# Fitting an antibody to a Bacillus recombinase zinc beta ribbon protein

The binder covers a largely helical, highly charged surface and the neighbouring strands and loops of a Bacillus recombinase zinc beta ribbon domain-containing protein. Every structure and binding effect here is computed, not measured.

Target: MAVFTGKMICSHCEKLYKRKNERGIFKWVCQGYDNYSSCKRIIVDENRMVEFISRRLKIEERSEENIYNLIMHKVDRIQVSDKNDFIVHMVNQEPMYMKEGQIQY

Starting antibody Fv: VH: EVKLVESGGGLVKPGGSLKLSCAASGFTFSRYTMSWVRQSPEKRLEWVAEVSFISGAKYYPDTVTGRFTISRDNAKNILYLEMSSLRSEDTAMYYCTRLSDSEDVFGHFEYWGQGTLVTVSA VL: DILLTQSPASLSASVGETVTITCRASENISDFLAWYQQKQGKSPQLLVYNADKLAEGVPSRFSGSGSDTQFSLKINTLQPEDFGTYYCQHYHSSRYTFGGGTKLEIK

A model of the two together, with the target as the first chain:
Amino acid sequence: MAVFTGKMICSHCEKLYKRKNERGIFKWVCQGYDNYSSCKRIIVDENRMVEFISRRLKIEERSEENIYNLIMHKVDRIQVSDKNDFIVHMVNQEPMYMKEGQIQY
Amino acid sequence: EVKLVESGGGLVKPGGSLKLSCAASGFTFSRYTMSWVRQSPEKRLEWVAEVSFISGAKYYPDTVTGRFTISRDNAKNILYLEMSSLRSEDTAMYYCTRLSDSEDVFGHFEYWGQGTLVTVSA
Amino acid sequence: DILLTQSPASLSASVGETVTITCRASENISDFLAWYQQKQGKSPQLLVYNADKLAEGVPSRFSGSGSDTQFSLKINTLQPEDFGTYYCQHYHSSRYTFGGGTKLEIK
């Protein structure tokens, strides 16, 4: 079960992002772009997103397994806009706002 | 006081290999993403490797992908860079660096060691 | 990759003068830009991050400004210890490239 399964949504086409493995580095791509080329090409590096969220949560335990499980349970939904601005909707917390360029494409 | 001390540089022929070490002290090593940055004889700076503290993910530019491997030993507080298939253009001063731990932005190099010189010459 | 072009390549100035060094990015990098100082024989040291934020311990005579594609480092009232080479570096999209440097020499 991946940390963002069913949670990352394209604001343009409203389809879920799909997880891809690129030589051991997991990326998330819009299904509208990947399958049908109907959306802007926006690729999200899974580890960079997890690292960003963990820093904003000030998580004291920095083991890989604990952080992924924690992020999976604390994140409700991620909206990816056409301008690559990201809104991370949290369970029982205020949203996190990410600007373009804070994570690797 | 953050301290980063590189070692393992030297003279090597093209096609050869070297392994660099960086001894870290003055901070909780396992809680920081670490990196290597090199400076050519022409004084150009180039980032060459990064290893994440969270996931252990390793990142490289195309110039060194497949030839360089970054690794870390959190028990010994040592960062490594294994270099193979060395070319003359890999000649540089190699710096161990600690990346920022900012909540908002990451990717700038907060602390640098004094460097270790690698010379690749026929 | 995003190209950073620094100008001037070299600059001579006297103690007490105010100088400005520029860095131009080939693409919009928002405020994901840092400045480093490298004194002769030493490693680079962080001066500015996020375009305009001073690193810990950096004197207030240093200031950064700019966004998107145009950035500047200003050094007010130059001191003898300010001479050396200055580099900009971007970290947009977790990619890292450096400018070619600006050498600041005593006149």
């Amino acid at each position: 079960m991946a940390v963002f399964t069913g949670k990352m949504i394209c604001s343009h086409c409203e389809k879920l992002y799909k997880r891809k493995n690129e030589r051991g580095i997991f990326k998330w791509v819009c299904q509208g772009y990947d399958n049908y080329s109907s959306c802007k090409r926006i690729i999200v590096d899974e580890n960079r997103m997890v690292e960003f969220i963990s820093r904003r949560l000030k998580i004291e335990e920095r083991s890989e397994e604990n952080i992924y499980n924690l992020i999976m349970h604390k994140v409700d939904r991620i909206q990816v806009s056409d301008k690559n601005d990201f809104i991370v909707h949290m369970v029982n917390q205020e949203p996190m706002y990410m600007k373009e360029g804070q994570i690797q494409y | 006081e953050v301290k980063l001390v590189e070692s393992g540089g030297g003279l090597v022929k093209p096609g050869g290999s070297l392994k660099l070490s960086c001894a870290a002290s003055g901070f909780t090593f396992s809680r920081y993403t670490m990196s290597w940055v090199r400076q050519s004889p022409e004084k150009r700076l180039e980032w060459v490797a990064e290893v994440s503290f969270i996931s252990g993910a390793k990142y490289y530019p195309d110039t060194v992908t497949g030839r360089f491997t970054i690794s870390r030993d959190n028990a010994k507080n040592i960062l490594y860079l294994e270099m193979s298939s060395l070319r003359s253009e890999d000649t540089a001063m190699y710096y161990c660096t600690r990346l920022s731990d900012s909540e908002d932005v990451f990717g700038h190099f907060e602390y640098w060691g004094q460097g270790t010189l690698v010379t690749v010459s026929a | 990759d995003i190209l950073l072009t620094q100008s001037p390549a070299s600059l001579s100035a006297s103690v007490g003068e105010t100088v400005t060094i520029t860095c131009r990015a080939s693409e919009n990098i928002s405020d994901f830009l840092a400045w480093y100082q490298q004194k002769q024989g030493k490693s680079p040291q962080l001066l500015v991050y996020n375009a305009d934020k001073l690193a810990e311990g950096v004197p207030s005579r240093f200031s950064g400004s700019g966004s998107d594609t145009q950035f500047s480092l200003k050094i007010n009232t130059l001191q003898p210890e300010d001479f050396g080479t200055y580099y900009c570096q971007h970290y947009h999209s977790s990619r890292y490239t450096f400018g070619g440097g600006t050498k600041l020499e005593i006149k």

Numbering runs sequentially along each chain, not by an antibody scheme. Each mutant is made from, and compared with, the best design so far, called the working design.

## Heavy-chain D104N and light-chain D31K

Problem: Heavy-chain D104 forms a salt bridge with target R56, and light-chain D31 with target K99. Should we expect these mutations to change binding?

Solution: Yes, the prediction is far worse, with no reliable binding pose. Removing two acids and adding a lysine probably suits these basic partners poorly. The starting design stays.

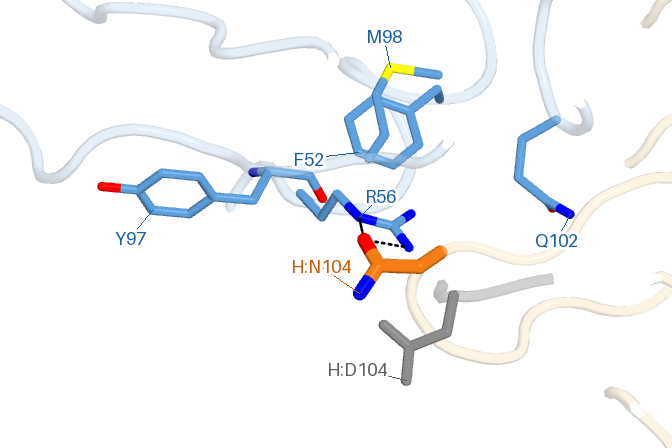
Heavy-chain D104N with target F52, R56 and Q102; in close-ups the old side chain is gray, the new one orange and the target blue. Throughout, dashed lines are the polar contacts of just the one model drawn; the text follows the consensus of the predictions, so the two can differ.

## Heavy-chain R31N and S55R, light-chain H92Y

Problem: Heavy-chain R31 touches target R62, heavy-chain S55 lies against target N47 and Y68, and light-chain H92 against target G101. How does the mutant compare?

Solution: It is predicted to bind better and becomes the working design. Heavy-chain R55 bridges to target E46 and E64, despite the nearby positive charge of target R19. Heavy-chain N31 keeps its backbone hydrogen bond to target R62, and light-chain Y92 still meets target G101. The new charge pairs may help, but no mutation is isolated.

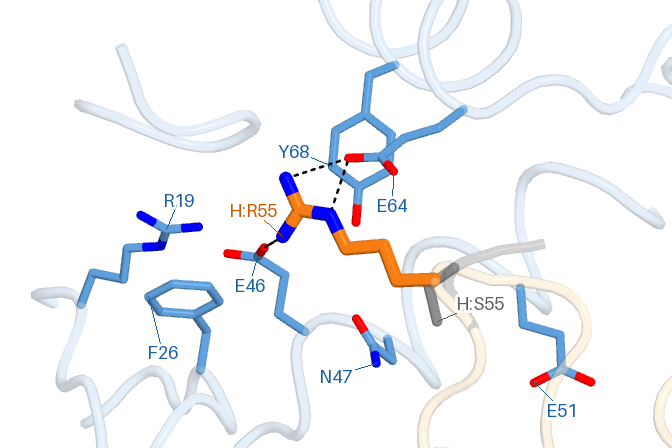
Heavy-chain S55R with target R19, E46, E64 and Y68.

## Heavy-chain Y59F

Problem: Heavy-chain Y59 hydrogen-bonds to target D45 and packs against target D45, R48 and Y105. Is phenylalanine a good idea?

Solution: A bad idea: predicted binding drops sharply. The ring still meets target R48 and Y105, but without its hydroxyl it loses target D45, the likely cost in this setting.

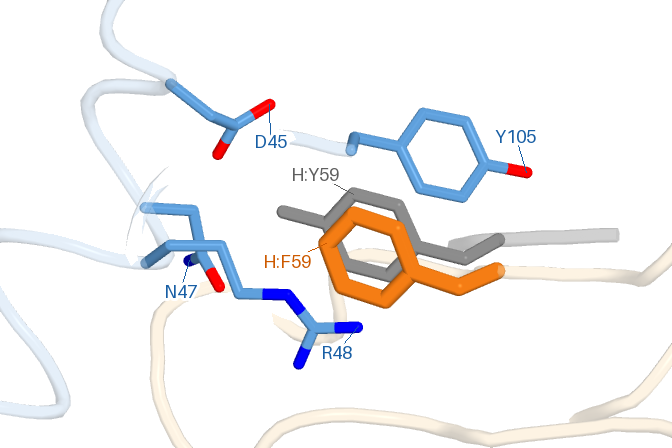
Heavy-chain Y59F with target D45, R48 and Y105.

## Heavy-chain I54V

Problem: Heavy-chain I54 contacts target N47, V50, E51, I67 and Y68. Will valine leave binding intact or change it?

Solution: Predicted binding improves, and the mutation is kept. Valine gives up target I67 and Y68, retains the others and adds a backbone hydrogen bond to target N47. The smaller side chain may let the loop settle against the helix.

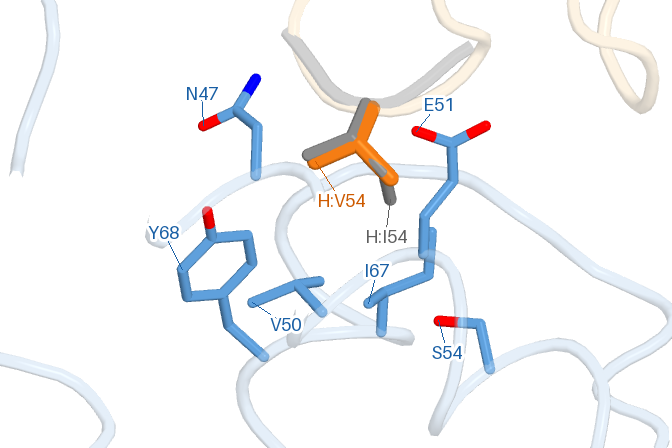
Heavy-chain I54V with target N47, V50, E51 and I67.

## Heavy-chain Y59F, light-chain F32Y and Y92H

Problem: Heavy-chain Y59 bonds to target D45. Light-chain F32 rests on target K99 and Q102, and light-chain Y92 grazes target G101 and Q102. How does this mutant fare?

Solution: It is predicted to bind worse and is set aside. Light-chain Y32 bonds to the target E100 backbone and light-chain H92 meets target G101, but these contacts apparently fail to offset losing target D45 again.

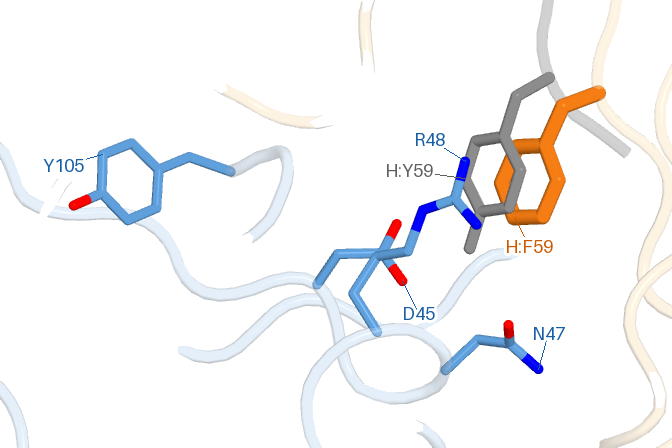
Heavy-chain Y59F with target D45, N47 and R48.

## Heavy-chain F53I, light-chain S30G and S94N

Problem: Heavy-chain F53 packs against target E51, S54, R62 and I67. Light-chain S30 brushes target K99, and light-chain S94 hydrogen-bonds to target R48 and Q104. Good idea or bad?

Solution: Bad: the prediction is far worse, and no dependable pose emerges. Two well-connected positions change together, so either could be responsible.

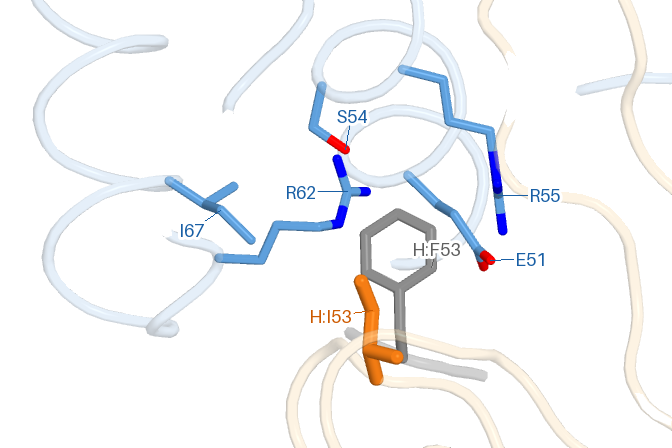
Heavy-chain F53I with target E51, S54, R62 and I67.

## Heavy-chain F106L and G107N

Problem: Heavy-chain F106, in CDR-H3, lies against target F52 and R55, while heavy-chain G107 has no steady contact. Should we expect a change?

Solution: Yes, for the better in the prediction, and both mutations are carried forward. Heavy-chain L106 packs against target R48 and Q102, with a backbone hydrogen bond to the latter. Heavy-chain N107 only skims target R55. Heavy-chain E103 gains a salt bridge to target R56, and heavy-chain D104 a backbone bond to target R55, suggesting that the whole loop reseats.

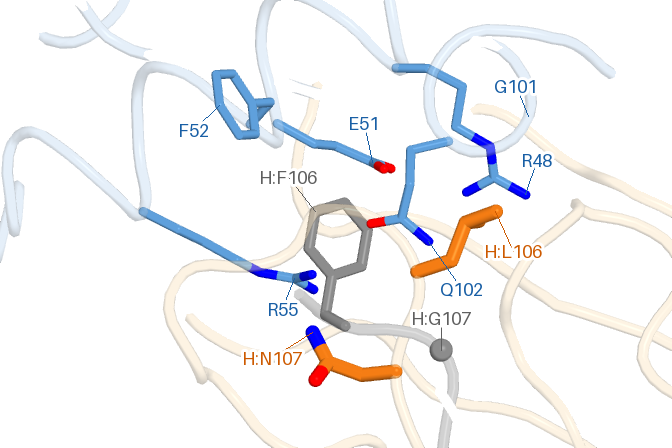
Heavy-chain F106L and G107N with target R48, F52, R55 and Q102.

## Heavy-chain Y59R and D101N

Problem: Heavy-chain Y59 bonds to target D45, and heavy-chain D101 forms salt bridges with target R55 and R62. How does the mutant compare?

Solution: It is predicted to bind far worse. Heavy-chain R59 pairs with target D45, but heavy-chain N101 offers target R55 only a hydrogen bond and packing. Losing an acid between two arginines is a plausible cause, though not isolated.

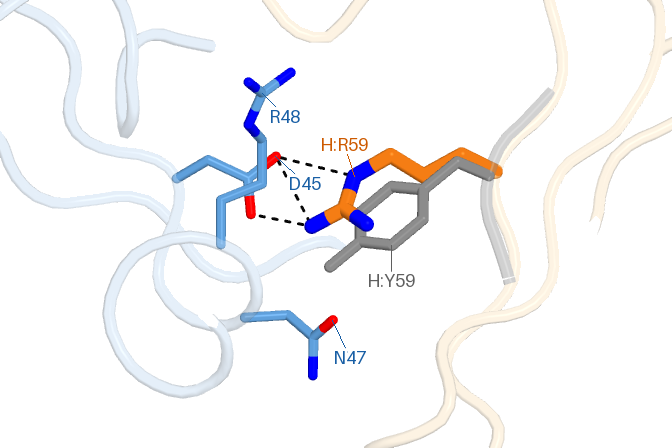
Heavy-chain Y59R with target D45, N47 and R48, the old binder laid onto the new pose.

## Heavy-chain S100Y

Problem: Heavy-chain S100 makes only glancing contact with target R55. Is tyrosine a good idea?

Solution: No, predicted binding drops. Tyrosine likewise hardly reaches target R55, and the contacts do not explain the loss.

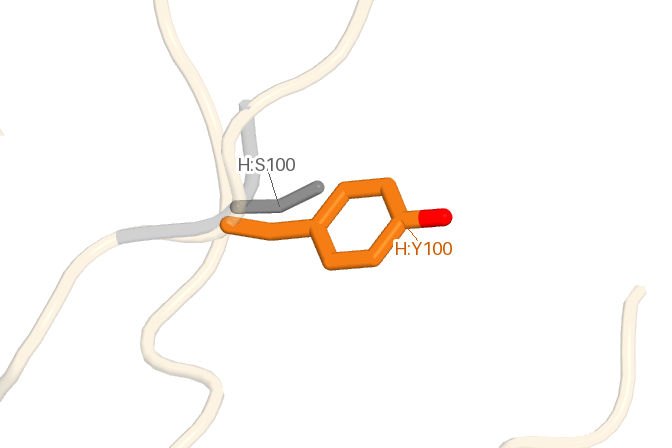
Heavy-chain S100Y, with no target residue close enough to draw.

## Heavy-chain S52D

Problem: Heavy-chain S52 hydrogen-bonds to target N47 and E51. Will aspartate leave binding intact?

Solution: No, predicted binding is far worse. Both bonds disappear, and the new carboxylate sits beside target E51, where like charges probably repel.

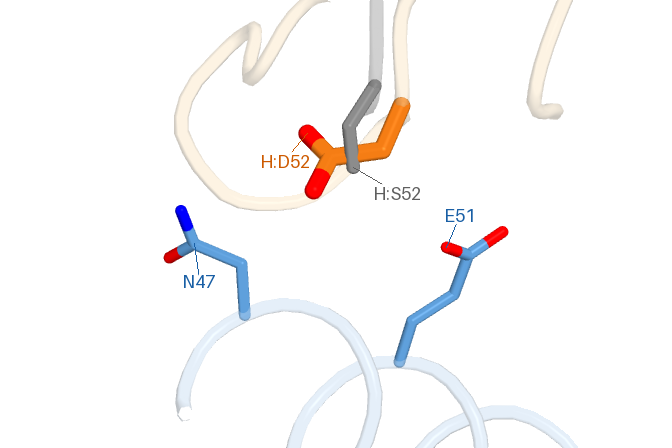
Heavy-chain S52D with target N47 and E51.

## Heavy-chain A57P and light-chain F32Y

Problem: Heavy-chain A57 touches target N47, and light-chain F32 touches target K99 and Q102. How does this pair fare?

Solution: It is predicted to bind far worse. Proline keeps target N47, tyrosine keeps only target Q102, and heavy-chain R55 loses its bridge to target E46. Proline may distort CDR-H2, though tyrosine could share the blame.

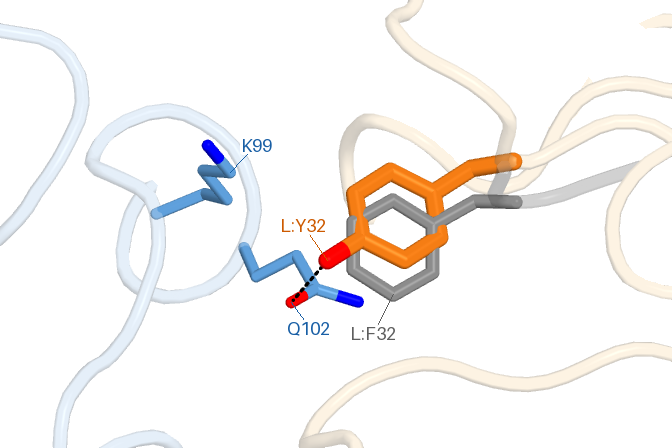
Light-chain F32Y with target K99 and Q102.

## Heavy-chain S102N and light-chain S30N

Problem: Heavy-chain S102 skims target R55, and light-chain S30 skims target K99. Are asparagines a good idea or a bad one?

Solution: Neither, really. Predicted binding holds about steady, and the working design stays. Both asparagines remain at the fringe, which probably explains the tolerance.

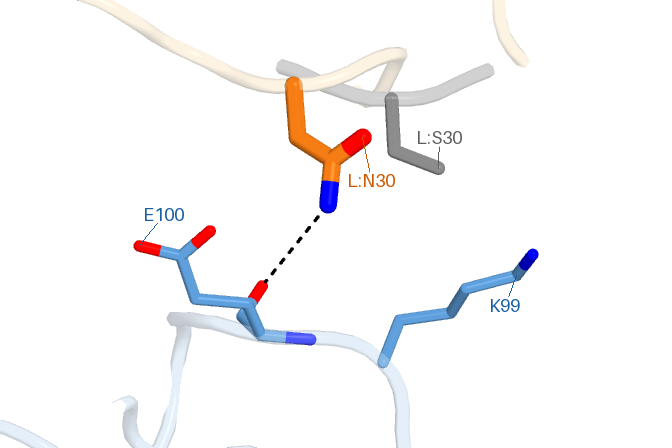
Light-chain S30N with target K99 and E100.

## Heavy-chain F53W, Y59L and D101N

Problem: Heavy-chain F53 nestles among target E51, S54, R55, R62 and I67. Heavy-chain Y59 bonds to target D45, and heavy-chain D101 to target R55 and R62. Should we expect a change?

Solution: Yes, the prediction is far worse, with no trustworthy pose. Added bulk, a missing hydroxyl and a lost charge could all contribute.

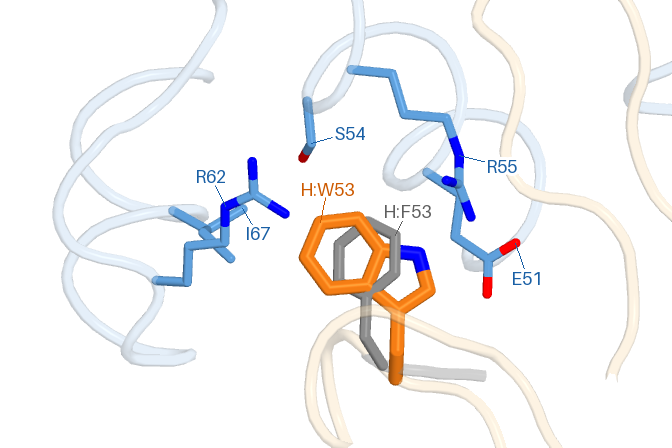
Heavy-chain F53W with target E51, R55, R62 and I67.

## Heavy-chain F53D

Problem: The heavy-chain F53 ring touches target R55 and R62, along with target E51, S54 and I67. How does aspartate compare?

Solution: It is predicted to bind worse, despite new salt bridges to both arginines. The ring's packing goes, as do the hydrogen bonds from heavy-chain N31 to target E60 and R62. Filling this space seems to matter more than matching its charge.

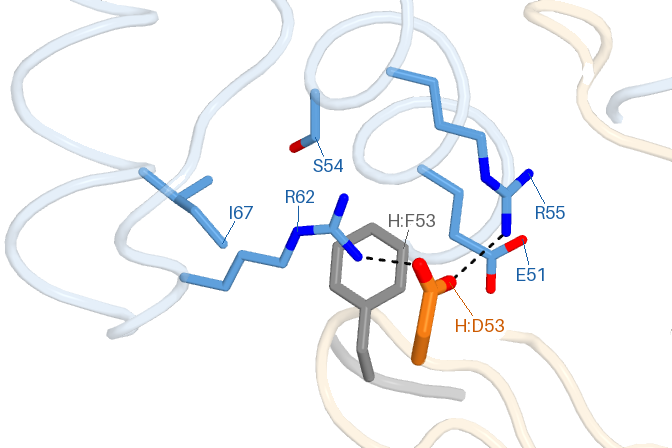
Heavy-chain F53D with target R55, R62 and I67.

## Light-chain S93G

Problem: Light-chain S93 only brushes target G101. Is glycine a good idea?

Solution: Predicted binding is about the same, so serine stays. Glycine makes a backbone-to-backbone hydrogen bond with target G101, while heavy-chain E103 loses its bridge to target R56. The two effects may cancel.

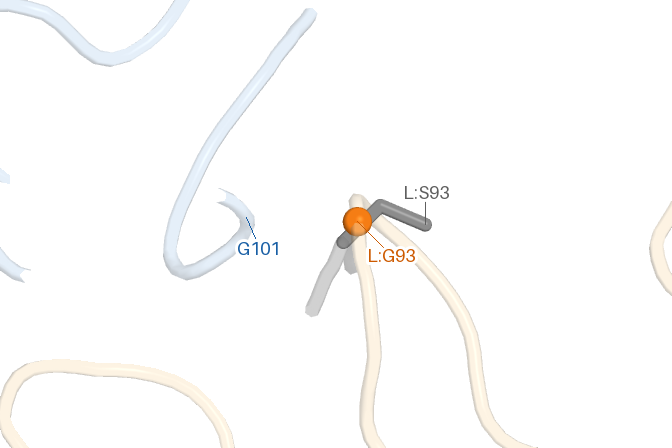
Light-chain S93G with target G101.

## Heavy-chain R55L and N107G

Problem: Heavy-chain R55 bridges to target E46 and E64 and hydrogen-bonds to target Y68, while heavy-chain N107 grazes target R55. Will binding stay intact?

Solution: No, the prediction is far worse. Leucine still packs against target E64 and Y68 but makes none of the polar bonds, and glycine has no steady contact. The lost charge is the likelier cause, though glycine may also alter CDR-H3.

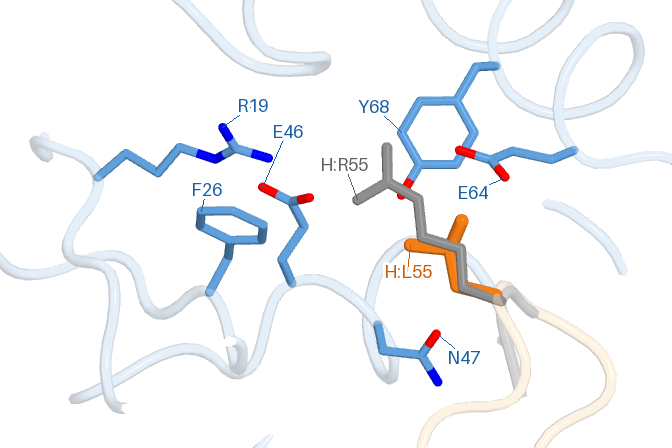
Heavy-chain R55L with target E46, E64 and Y68.

## Heavy-chain Y59R and V105F

Problem: Heavy-chain Y59 contacts target D45 and R48. Heavy-chain V105 packs against target R48, E51, F52 and Q102. How does the mutant compare?

Solution: It is predicted to bind comparably and is not kept. Heavy-chain R59 misses target D45 and sits near the like-charged target R48, whose bridge to heavy-chain E50 disappears. Heavy-chain F105 keeps the valine's packing and extends it to target R55, perhaps compensating. The bond to target D45 thus appears dispensable in some combinations.

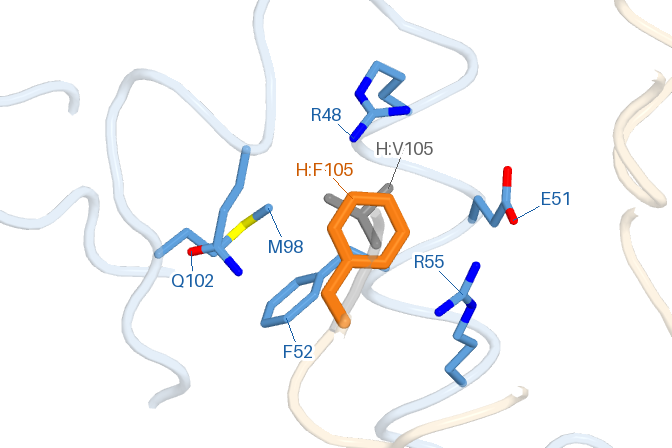
Heavy-chain V105F with target R48, F52, R55 and Q102.

## The resulting design

The best design overall carries heavy-chain R31N, I54V, S55R, F106L and G107N, plus light-chain H92Y. It is predicted to bind far better than the start, with a confidently modelled interface.

Final sequences: VH: EVKLVESGGGLVKPGGSLKLSCAASGFTFSNYTMSWVRQSPEKRLEWVAEVSFVRGAKYYPDTVTGRFTISRDNAKNILYLEMSSLRSEDTAMYYCTRLSDSEDVLNHFEYWGQGTLVTVSA VL: DILLTQSPASLSASVGETVTITCRASENISDFLAWYQQKQGKSPQLLVYNADKLAEGVPSRFSGSGSDTQFSLKINTLQPEDFGTYYCQHYYSSRYTFGGGTKLEIK

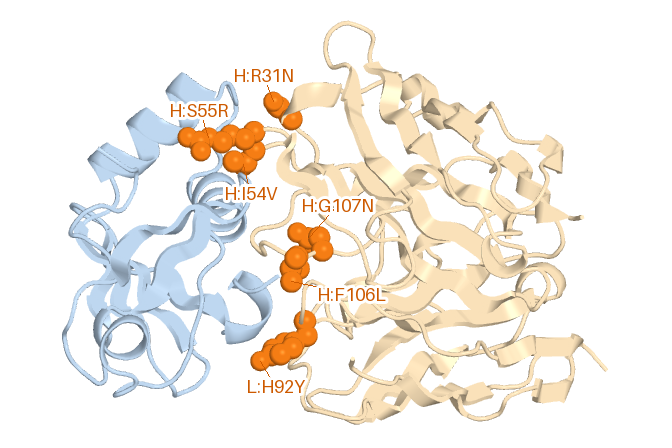
The final complex, target pale blue and binder pale orange, with side chains that differ from the start as orange spheres.

## What this target wants

The predictions favor an interface carried by heavy-chain CDR-H2 and CDR-H3, with light-chain F32, Y91 and Y92 meeting the target between K99 and Q102.

In CDR-H2, they favor a small neutral hydrogen bonder at heavy-chain 52, phenylalanine at 53, compact valine at 54 and tyrosine at 59, facing target D45. Arginine at heavy-chain 55 suits target E46 and E64.

In CDR-H3, they favor acids at heavy-chain 101 and 103, facing target R55, R62 and R56, and hydrophobic side chains at heavy-chain 105 and 106, near target R48 and Q102. Much of this evidence comes from combined mutations or modelled contacts alone.

The predictions disfavor an acid beside target E51, trading the heavy-chain F53 ring for charge, removing the heavy-chain Y59 hydroxyl and placing tyrosine at heavy-chain 100. Combinations that strip away salt bridges by removing heavy-chain R55, D101 or D104, or put proline at heavy-chain 57, also fare poorly. Heavy-chain 102 and light-chain 30 and 93 appear to tolerate modest changes.